Side-chain swaps in a nanobody designed against HigB

The target was the mRNA interferase HigB from Escherichia coli O6:H1.

Target sequence: MHIISKAPFEECARKYPNDALALHSLYRVIKETDFSTPEEMRTAFPNLDNFKYRNKWYVLDVGGNNLRVIAYINFVNKRFFVKHITNHAEYDKLTRYYRENKE

Starting nanobody sequence: EVQLVESGGGVVQPGGSLRLSCAASGFNFRFLLMYWYRQAAGIERELIASISSGGSAEYVDSVKGRFTISRDNSENTMYLQMNSLRAEDTGLYYCASFATPRSPRGGARFYWGQGTLVTVSS

In silico complex, binder last:
């Protein structure tokens, strides 16, 4: 898929050095694979989930359970746009923010 | 369960050839990003080759032109063809993959095989 920006992956890898290999590997898998549907992407990432408060937003767990990637994914034009890469505490704050600030 | 199993290691003379295999189970192999690492005694593991799900291969300079990584998605197997072997190629060769296990549910992470030993000696 076309990843709109590498910067969130690089920034997060610096902040969480123990997860850096997992983050770089995730970037490379997404960059080098064209997923046609959410169902196909779940065969590679069984824990791919919808982000409840935004259409076409998805959540991936990476580094075991240490980090969550929140991304806009367009399966028609094969674009992948990272919105946030967070730990669990920040994810809970972001979920609360988006619930209270629906589009 | 998620498993990577290497085979094909052995003893070979300088200039000889070996073919390593890595059988994968518990993954959707079609989407795996696959790696070969090696470890000489007293040294950290080093990446030597990788192959994407689409078959795009990358090599470190020390093996480029001598080693060929490939995959067979129908057999859930990755290969490393090693030609023109040198003494410095001696080491434990590991298969690795970045994947999410089918069960139990967990985030994407790095998985390792047990390694297969390659000895190049005159």
């Amino acid at each position: 898929m076309h990843i709109i920006s590498k910067a969130p992956f690089e920034e997060c890898a610096r902040k969480y050095p123990n997860d850096a290999l997992a983050l770089h590997s995730l970037y490379r898998v997404i960059k080098e694979t064209d997923f046609s549907t959410p169902e196909e992407m779940r065969t590679a990432f069984p824990n791919l989930d919808n982000f409840k408060y935004r259409n076409k937003w998805y959540v991936l767990d990476v580094g075991g359970n240490n980090l969550r990637v929140i991304a806009y994914i367009n399966f028609v034009n094969k674009r992948f746009f990272v919105k946030h890469i967070t730990n669990h505490a920040e994810y809970d704050k972001l979920t609360r923010y988006y619930r209270e600030n629906k589009e | 369960e998620v498993q990577l199993v290497e085979s094909g290691g052995g003893v070979v003379q300088p200039g000889g050839s070996l073919r390593l295999s890595c059988a994968a189970s518990g993954f959707n192999f079609r989407f795996l990003l696959m790696y070969w690492y090696r470890q000489a005694a007293g040294i950290e593991r080093e990446l030597i080759a990788s192959i994407s799900s689409g078959g795009s291969a990358e090599y470190v300079d020390s093996v480029k032109g001598r080693f060929t990584i490939s995959r067979d998605n129908s057999e859930n197997t990755m290969y490393l063809q090693m030609n023109s072997l040198r003494a410095e190629d001696t080491g434990l060769y590991y298969c690795a993959s970045f994947a999410t296990p089918r069960s139990p549910r967990g985030g994407a992470r790095f998985y390792w095989g047990q390694g297969t030993l390659v000895t190049v000696s005159s």

All structures and effects on binding described here came from computation, not from measurement.

The first step, F31T, replaced a CDR1 phenylalanine that lay against target residues T33, F35, T43 and A44. The variant was predicted to bind worse, and the starting design remained the baseline. No reliable binding pose emerged, probably because a small threonine could not cover the same patch and nothing else made up the loss.

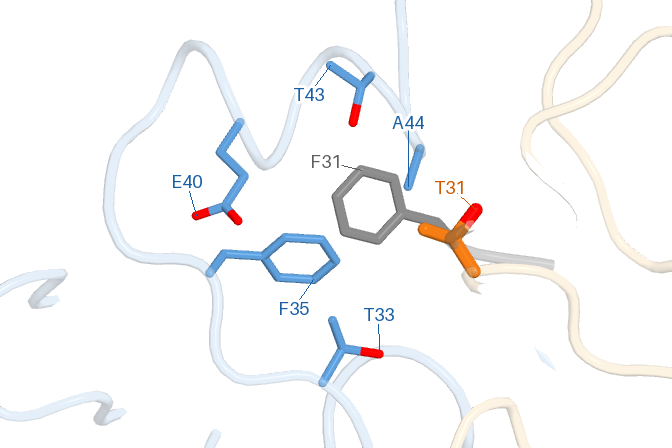
F31T, with the old side chain in gray, the new one in orange and target residues T33, F35, E40, T43 and A44 in blue. Here and below, any dashes link polar atoms that lie close in one sampled model; some don't hold up in repeat predictions, and the text doesn't count them.

N28L changed a CDR1 asparagine that only grazed the target's T43. Predicted binding was probably worse, and the swap was dropped. The complex could not be modelled with confidence, and so faint an original contact offered little explanation.

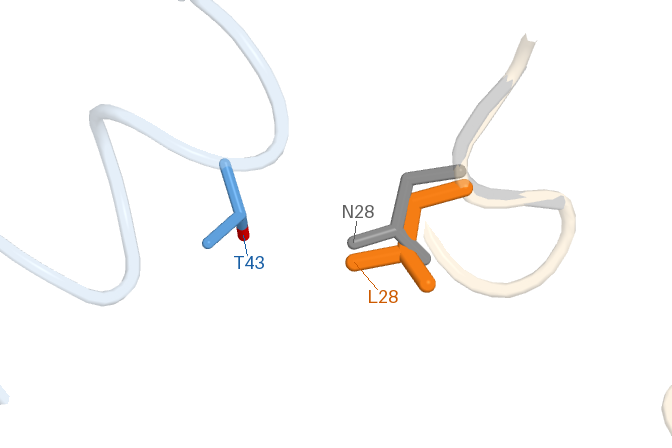
N28L beside target residue T43.

In CDR2, S53L removed a serine that was hydrogen-bonded to target T33. This design was predicted to bind about as well as the baseline, which stayed in place. The leucine merely brushed target V29 and A44, while binder R30 lost its salt bridge to target E40. Neither polar contact appeared essential.

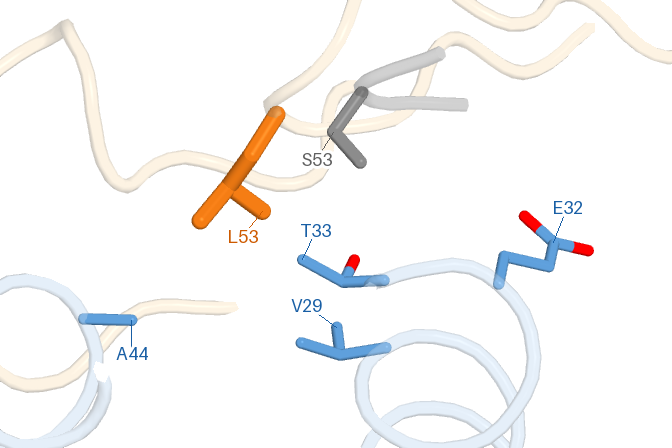
S53L with target residues V29, E32, T33 and A44.

G107L added a side chain to a CDR3 glycine whose backbone bonded to that of target G64. Predicted binding hardly changed, and the swap was not kept. The leucine rested against target D61, but the bond to G64 disappeared, suggesting a roughly even trade.

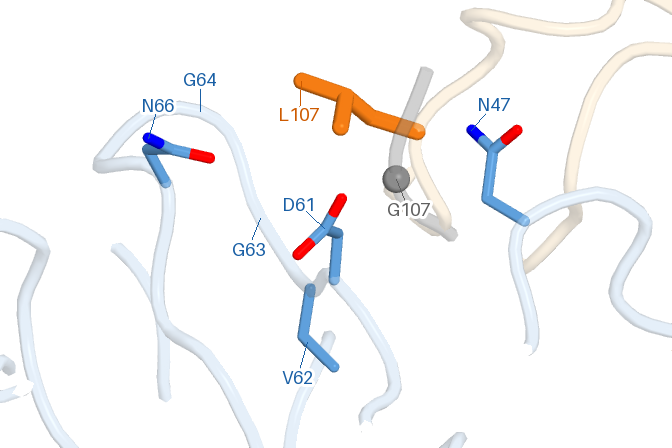
G107L with target residues N47, D61, V62, G63, G64 and N66.

The next swap, L33I, altered a CDR1 leucine in contact with target R28 and V29. The variant was predicted to bind neither better nor worse, so leucine stayed. Isoleucine reached the same partners, and the site seemed indifferent to where the side chain branched.

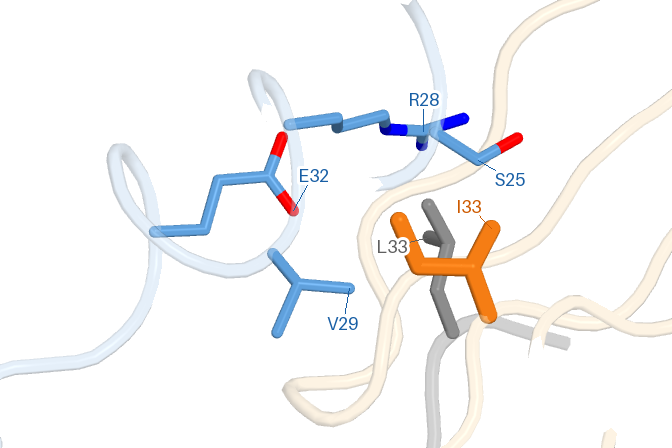
L33I with target residues S25, R28, V29 and E32.

F98Y put a hydroxyl on the CDR3 ring that sat among target A22, S25, L26 and V62. Binding was predicted to be much the same, and the baseline was retained. Tyrosine kept all of these contacts except V62, so the shared aromatic ring probably did most of the work.

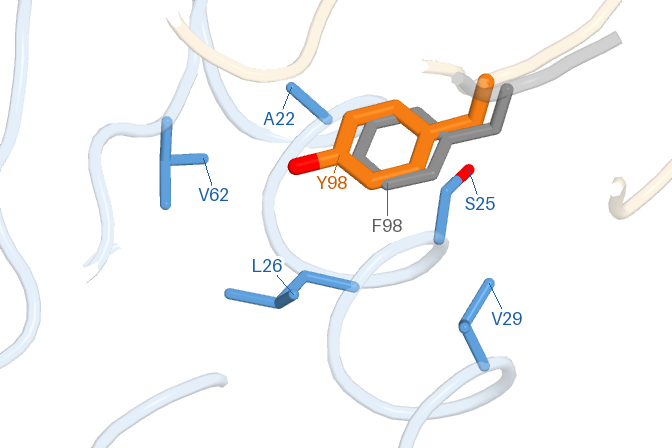
F98Y with target residues A22, S25, L26, V29 and V62.

E58D and F110I were made together. In CDR2, E58 had formed a salt bridge with target R28 while lying near the like charge of target E32, and in CDR3, F110 had touched target L21. The pair was predicted to bind far better and became the baseline. The shorter D58 kept the salt bridge without the close approach to E32, I110 contacted target L21 and A22, and binder F98 reached target V29. Reduced repulsion and a closer hydrophobic fit were both plausible causes, which this step alone could not separate.

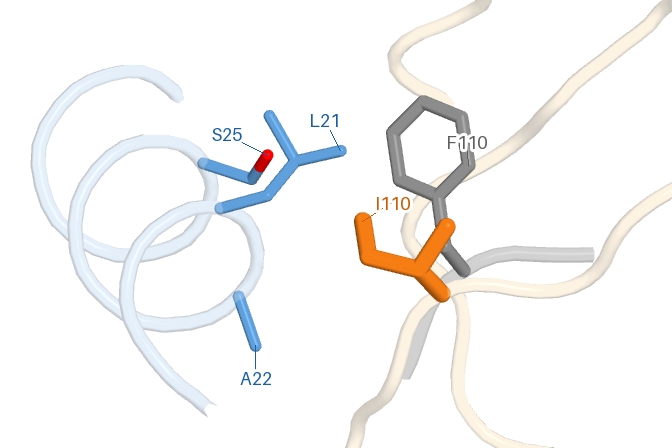
F110I with target residues L21, A22 and S25.

P101G replaced a CDR3 proline that had no lasting contact with HigB. Predicted binding stayed level, and the swap was set aside. Glycine found no steady partner either, and the rigidity of proline was apparently not needed there.

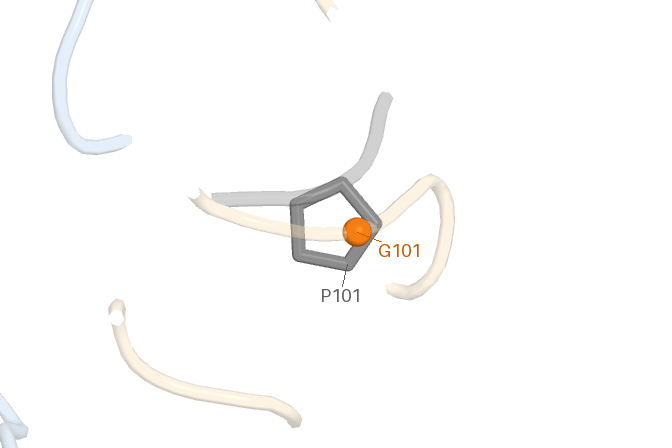
P101G, with no target residue near enough to be drawn.

T100V exchanged a hydroxyl for a methyl group on a CDR3 residue resting against target P46. The design was predicted to bind about equally well, leaving the baseline unchanged. Valine touched target F45 as well as P46, but binder A108 lost its own contact with F45, which may have cancelled any gain.

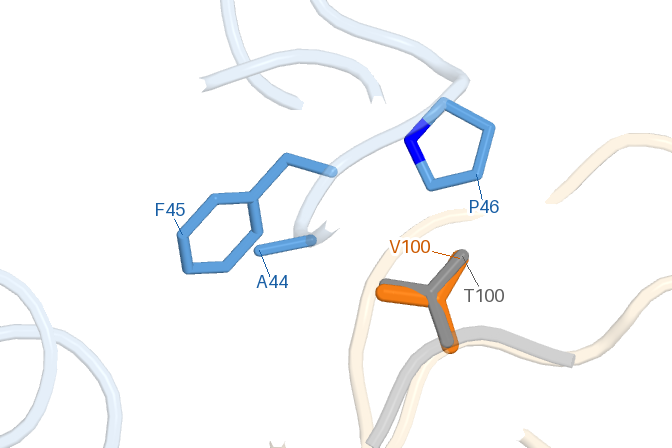
T100V with target residues A44, F45 and P46.

I110F restored the original phenylalanine in place of the isoleucine lying against target L21 and A22, with binder D58 still present. This variant was predicted to bind far worse, so isoleucine was kept. The ring touched only L21, binder F98 lost target V29, and binder A108 lost a backbone bond to target G64. The reversal pointed to position 110 as the main source of the earlier gain, perhaps because a bulky ring kept the loop from settling.

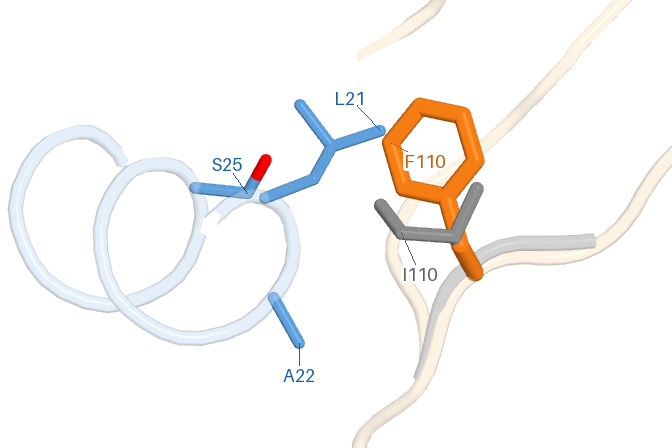
I110F with target residues L21, A22 and S25.

I110V instead shortened that isoleucine by one carbon where it met target L21 and A22. Little changed in predicted binding, and the baseline stood. Valine held both contacts, consistent with a site suited to compact, branched hydrophobic side chains.

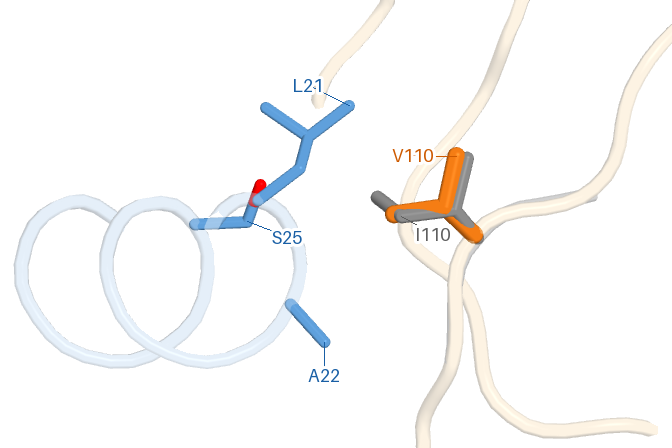
I110V with target residues L21, A22 and S25.

G107T and A108H enlarged neighbouring CDR3 residues. G107 had bonded to the backbone of target G64, while A108 had touched target F45 and made backbone bonds with target D61, G63 and G64. The combination was predicted to bind worse and was discarded. T107 bonded to the target backbone from D61 to G63, and H108 reached target S25, L26 and V62. However, the pose shifted and binder Y35 lost its hydrogen bond to S25, suggesting that the new contacts came at the expense of the existing fit.

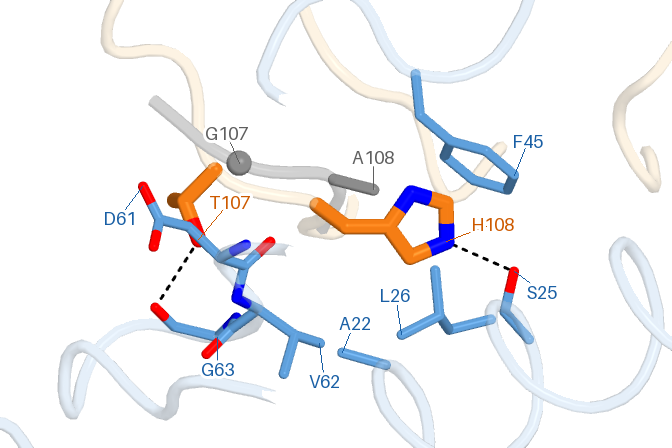
G107T and A108H with target residues A22, S25, L26, F45, D61, V62 and G63.

S52W placed a large ring on a CDR2 position where serine had scarcely reached target R28 and E32. The resulting design was predicted to bind better and was adopted as the baseline. Tryptophan lay against target V29 and E32, and the binder's framework residue Y37 gained contact with target L21. The ring probably covered helix surface that serine had left open.

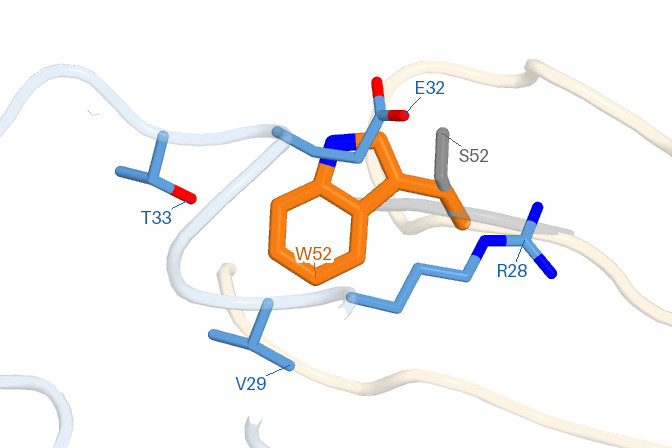
S52W with target residues R28, V29, E32 and T33.

Y35W was then combined with A108K. In CDR1, Y35 had touched target L21 and hydrogen-bonded to target S25, while A108 had met target F45 and the backbone of G63 and G64. Predicted binding was far worse, and neither swap was kept. No dependable pose was found. Either larger residue could have crowded the interface, but their effects could not be told apart.

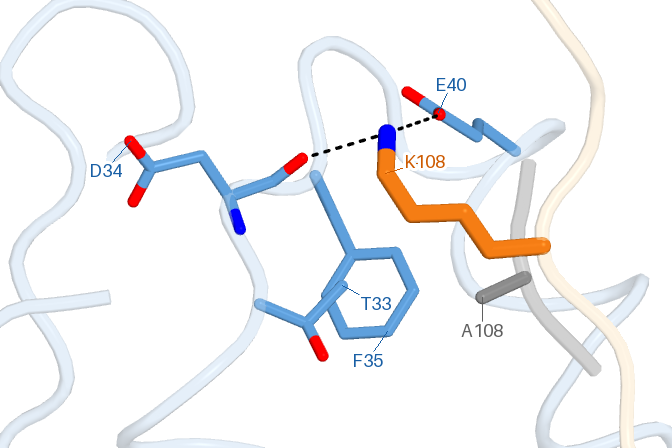
A108K, with the old binder laid onto the new pose and target residues T33, D34, F35 and E40 drawn.

W52F reduced the size of the ring lying against target V29 and E32. The variant was predicted to bind slightly better and was carried forward. Phenylalanine kept the same partners, so a single ring seemed sufficient, although the contacts did not explain its small advantage.

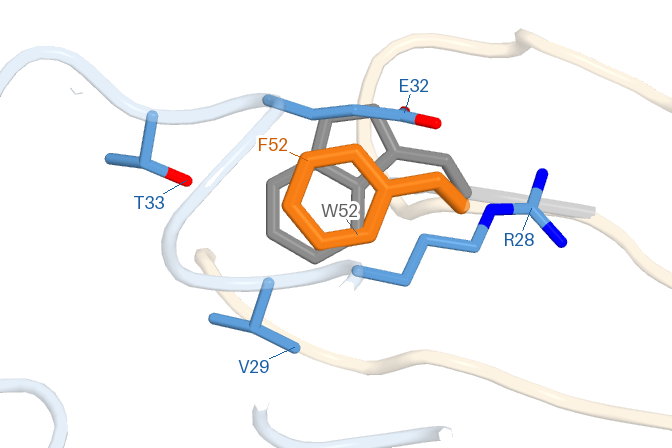
W52F with target residues R28, V29, E32 and T33.

F98N and P104Q were introduced together in CDR3. F98 had contacted target A22, S25, L26, V29 and V62, whereas P104 had no stable partner. This design was predicted to bind far worse, and the baseline was retained. The binder could not be placed reliably. Losing the ring from a largely hydrophobic patch was the likelier cause, though an effect of the proline swap on loop shape could not be excluded.

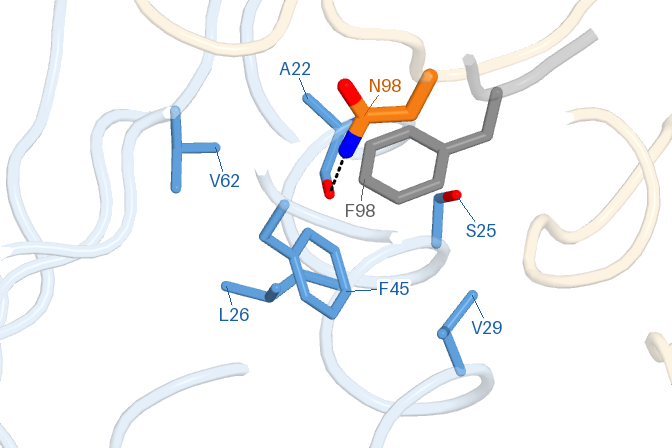
F98N with target residues A22, S25, L26, V29, F45 and V62.

Another step paired A108H with I110R. The alanine had sat against target F45 and bonded to the target backbone at G63 and G64, and the isoleucine had covered target L21 and A22. Binding was predicted to be far worse, and both swaps were dropped. H108 reached target S25 and L26, R110 only skimmed L21, and in the shifted pose binder Y35 and S50 lost their hydrogen bonds to target S25 and R28, respectively. Crowding by histidine and a charge on a hydrophobic patch may both have contributed.

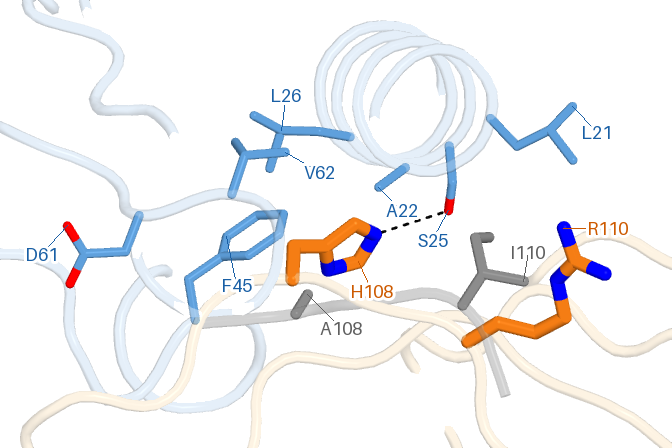
A108H and I110R with target residues L21, A22, S25, L26, F45, D61 and V62.

A108G removed the methyl group that touched target F45. The variant was predicted to bind much like the baseline and was not adopted. Glycine lost that contact but preserved the backbone bonds to target G63 and G64, which suggested that the main chain mattered more here than the methyl.

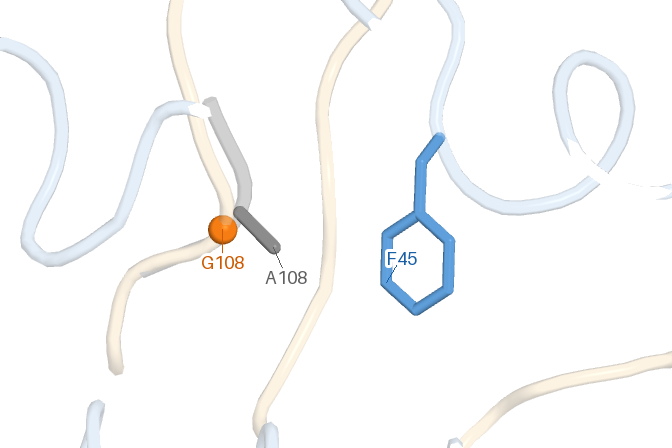
A108G beside target residue F45.

F31A and G107Q were tried as a pair. F31 had covered target T33, F35, T43 and A44, and G107 had bonded to the backbone of target G64. Predicted binding was about the same, so the baseline held. A31 made no steady contact, but Q107 lay against target D61, V62 and N66, hydrogen-bonding to N66 and to the backbone of V62 and G63. Binder F29 also took up contact with target T43 and A44. These gains may have offset the missing ring, though neither swap was tested alone.

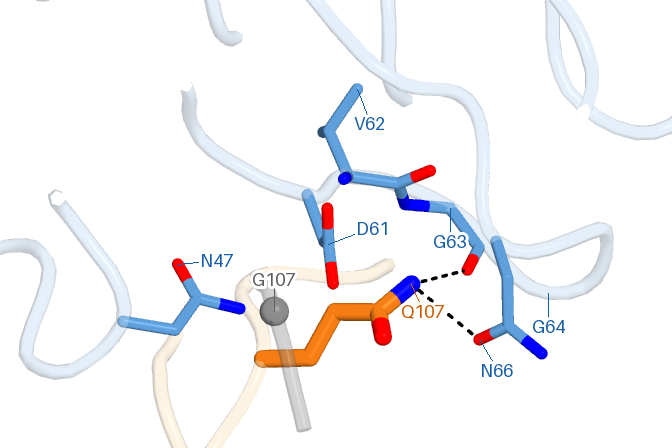
G107Q with target residues N47, D61, V62, G63, G64 and N66.

The best design overall carried S52F, E58D and F110I, and was predicted to bind far better than the starting nanobody.

Final sequence: EVQLVESGGGVVQPGGSLRLSCAASGFNFRFLLMYWYRQAAGIERELIASIFSGGSADYVDSVKGRFTISRDNSENTMYLQMNSLRAEDTGLYYCASFATPRSPRGGARIYWGQGTLVTVSS

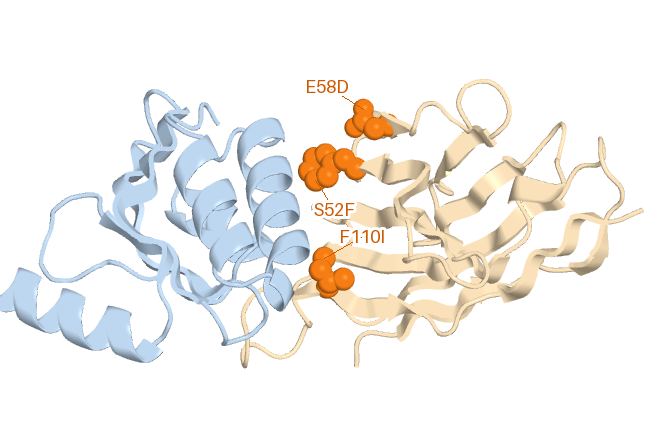
The whole final complex, with HigB in pale blue, the nanobody in pale orange and the side chains that differ from the start as orange spheres.

Taken together, the predictions favored a binder that covered the HigB helix from L21 to E32 with hydrophobic side chains of suitable size. The clearest preference was at binder position 110, where isoleucine or valine suited target L21 and A22. An aromatic ring was favored at binder position 52, with phenylalanine slightly ahead of tryptophan, and either phenylalanine or tyrosine served at 98, as did leucine or isoleucine at 33. Around these, binder Y35 bonded to target S25, and binder S50 and D58 engaged target R28, although a separate benefit of aspartate over glutamate was not established. A small residue at binder position 108, alanine or glycine, allowed backbone pairing with target G63 and G64. Binder F31 covered the patch around target F35 and A44, and its removal was tolerated only in a variant that gained contacts elsewhere.

The predictions disfavored phenylalanine at binder position 110, threonine at 31 and probably leucine at 28. They also went against designs with histidine or lysine at 108, arginine at 110, tryptophan at 35 or asparagine at 98, though each of these was seen only alongside another swap. Added contacts did not improve predicted binding when they came with a shift in the nanobody's pose.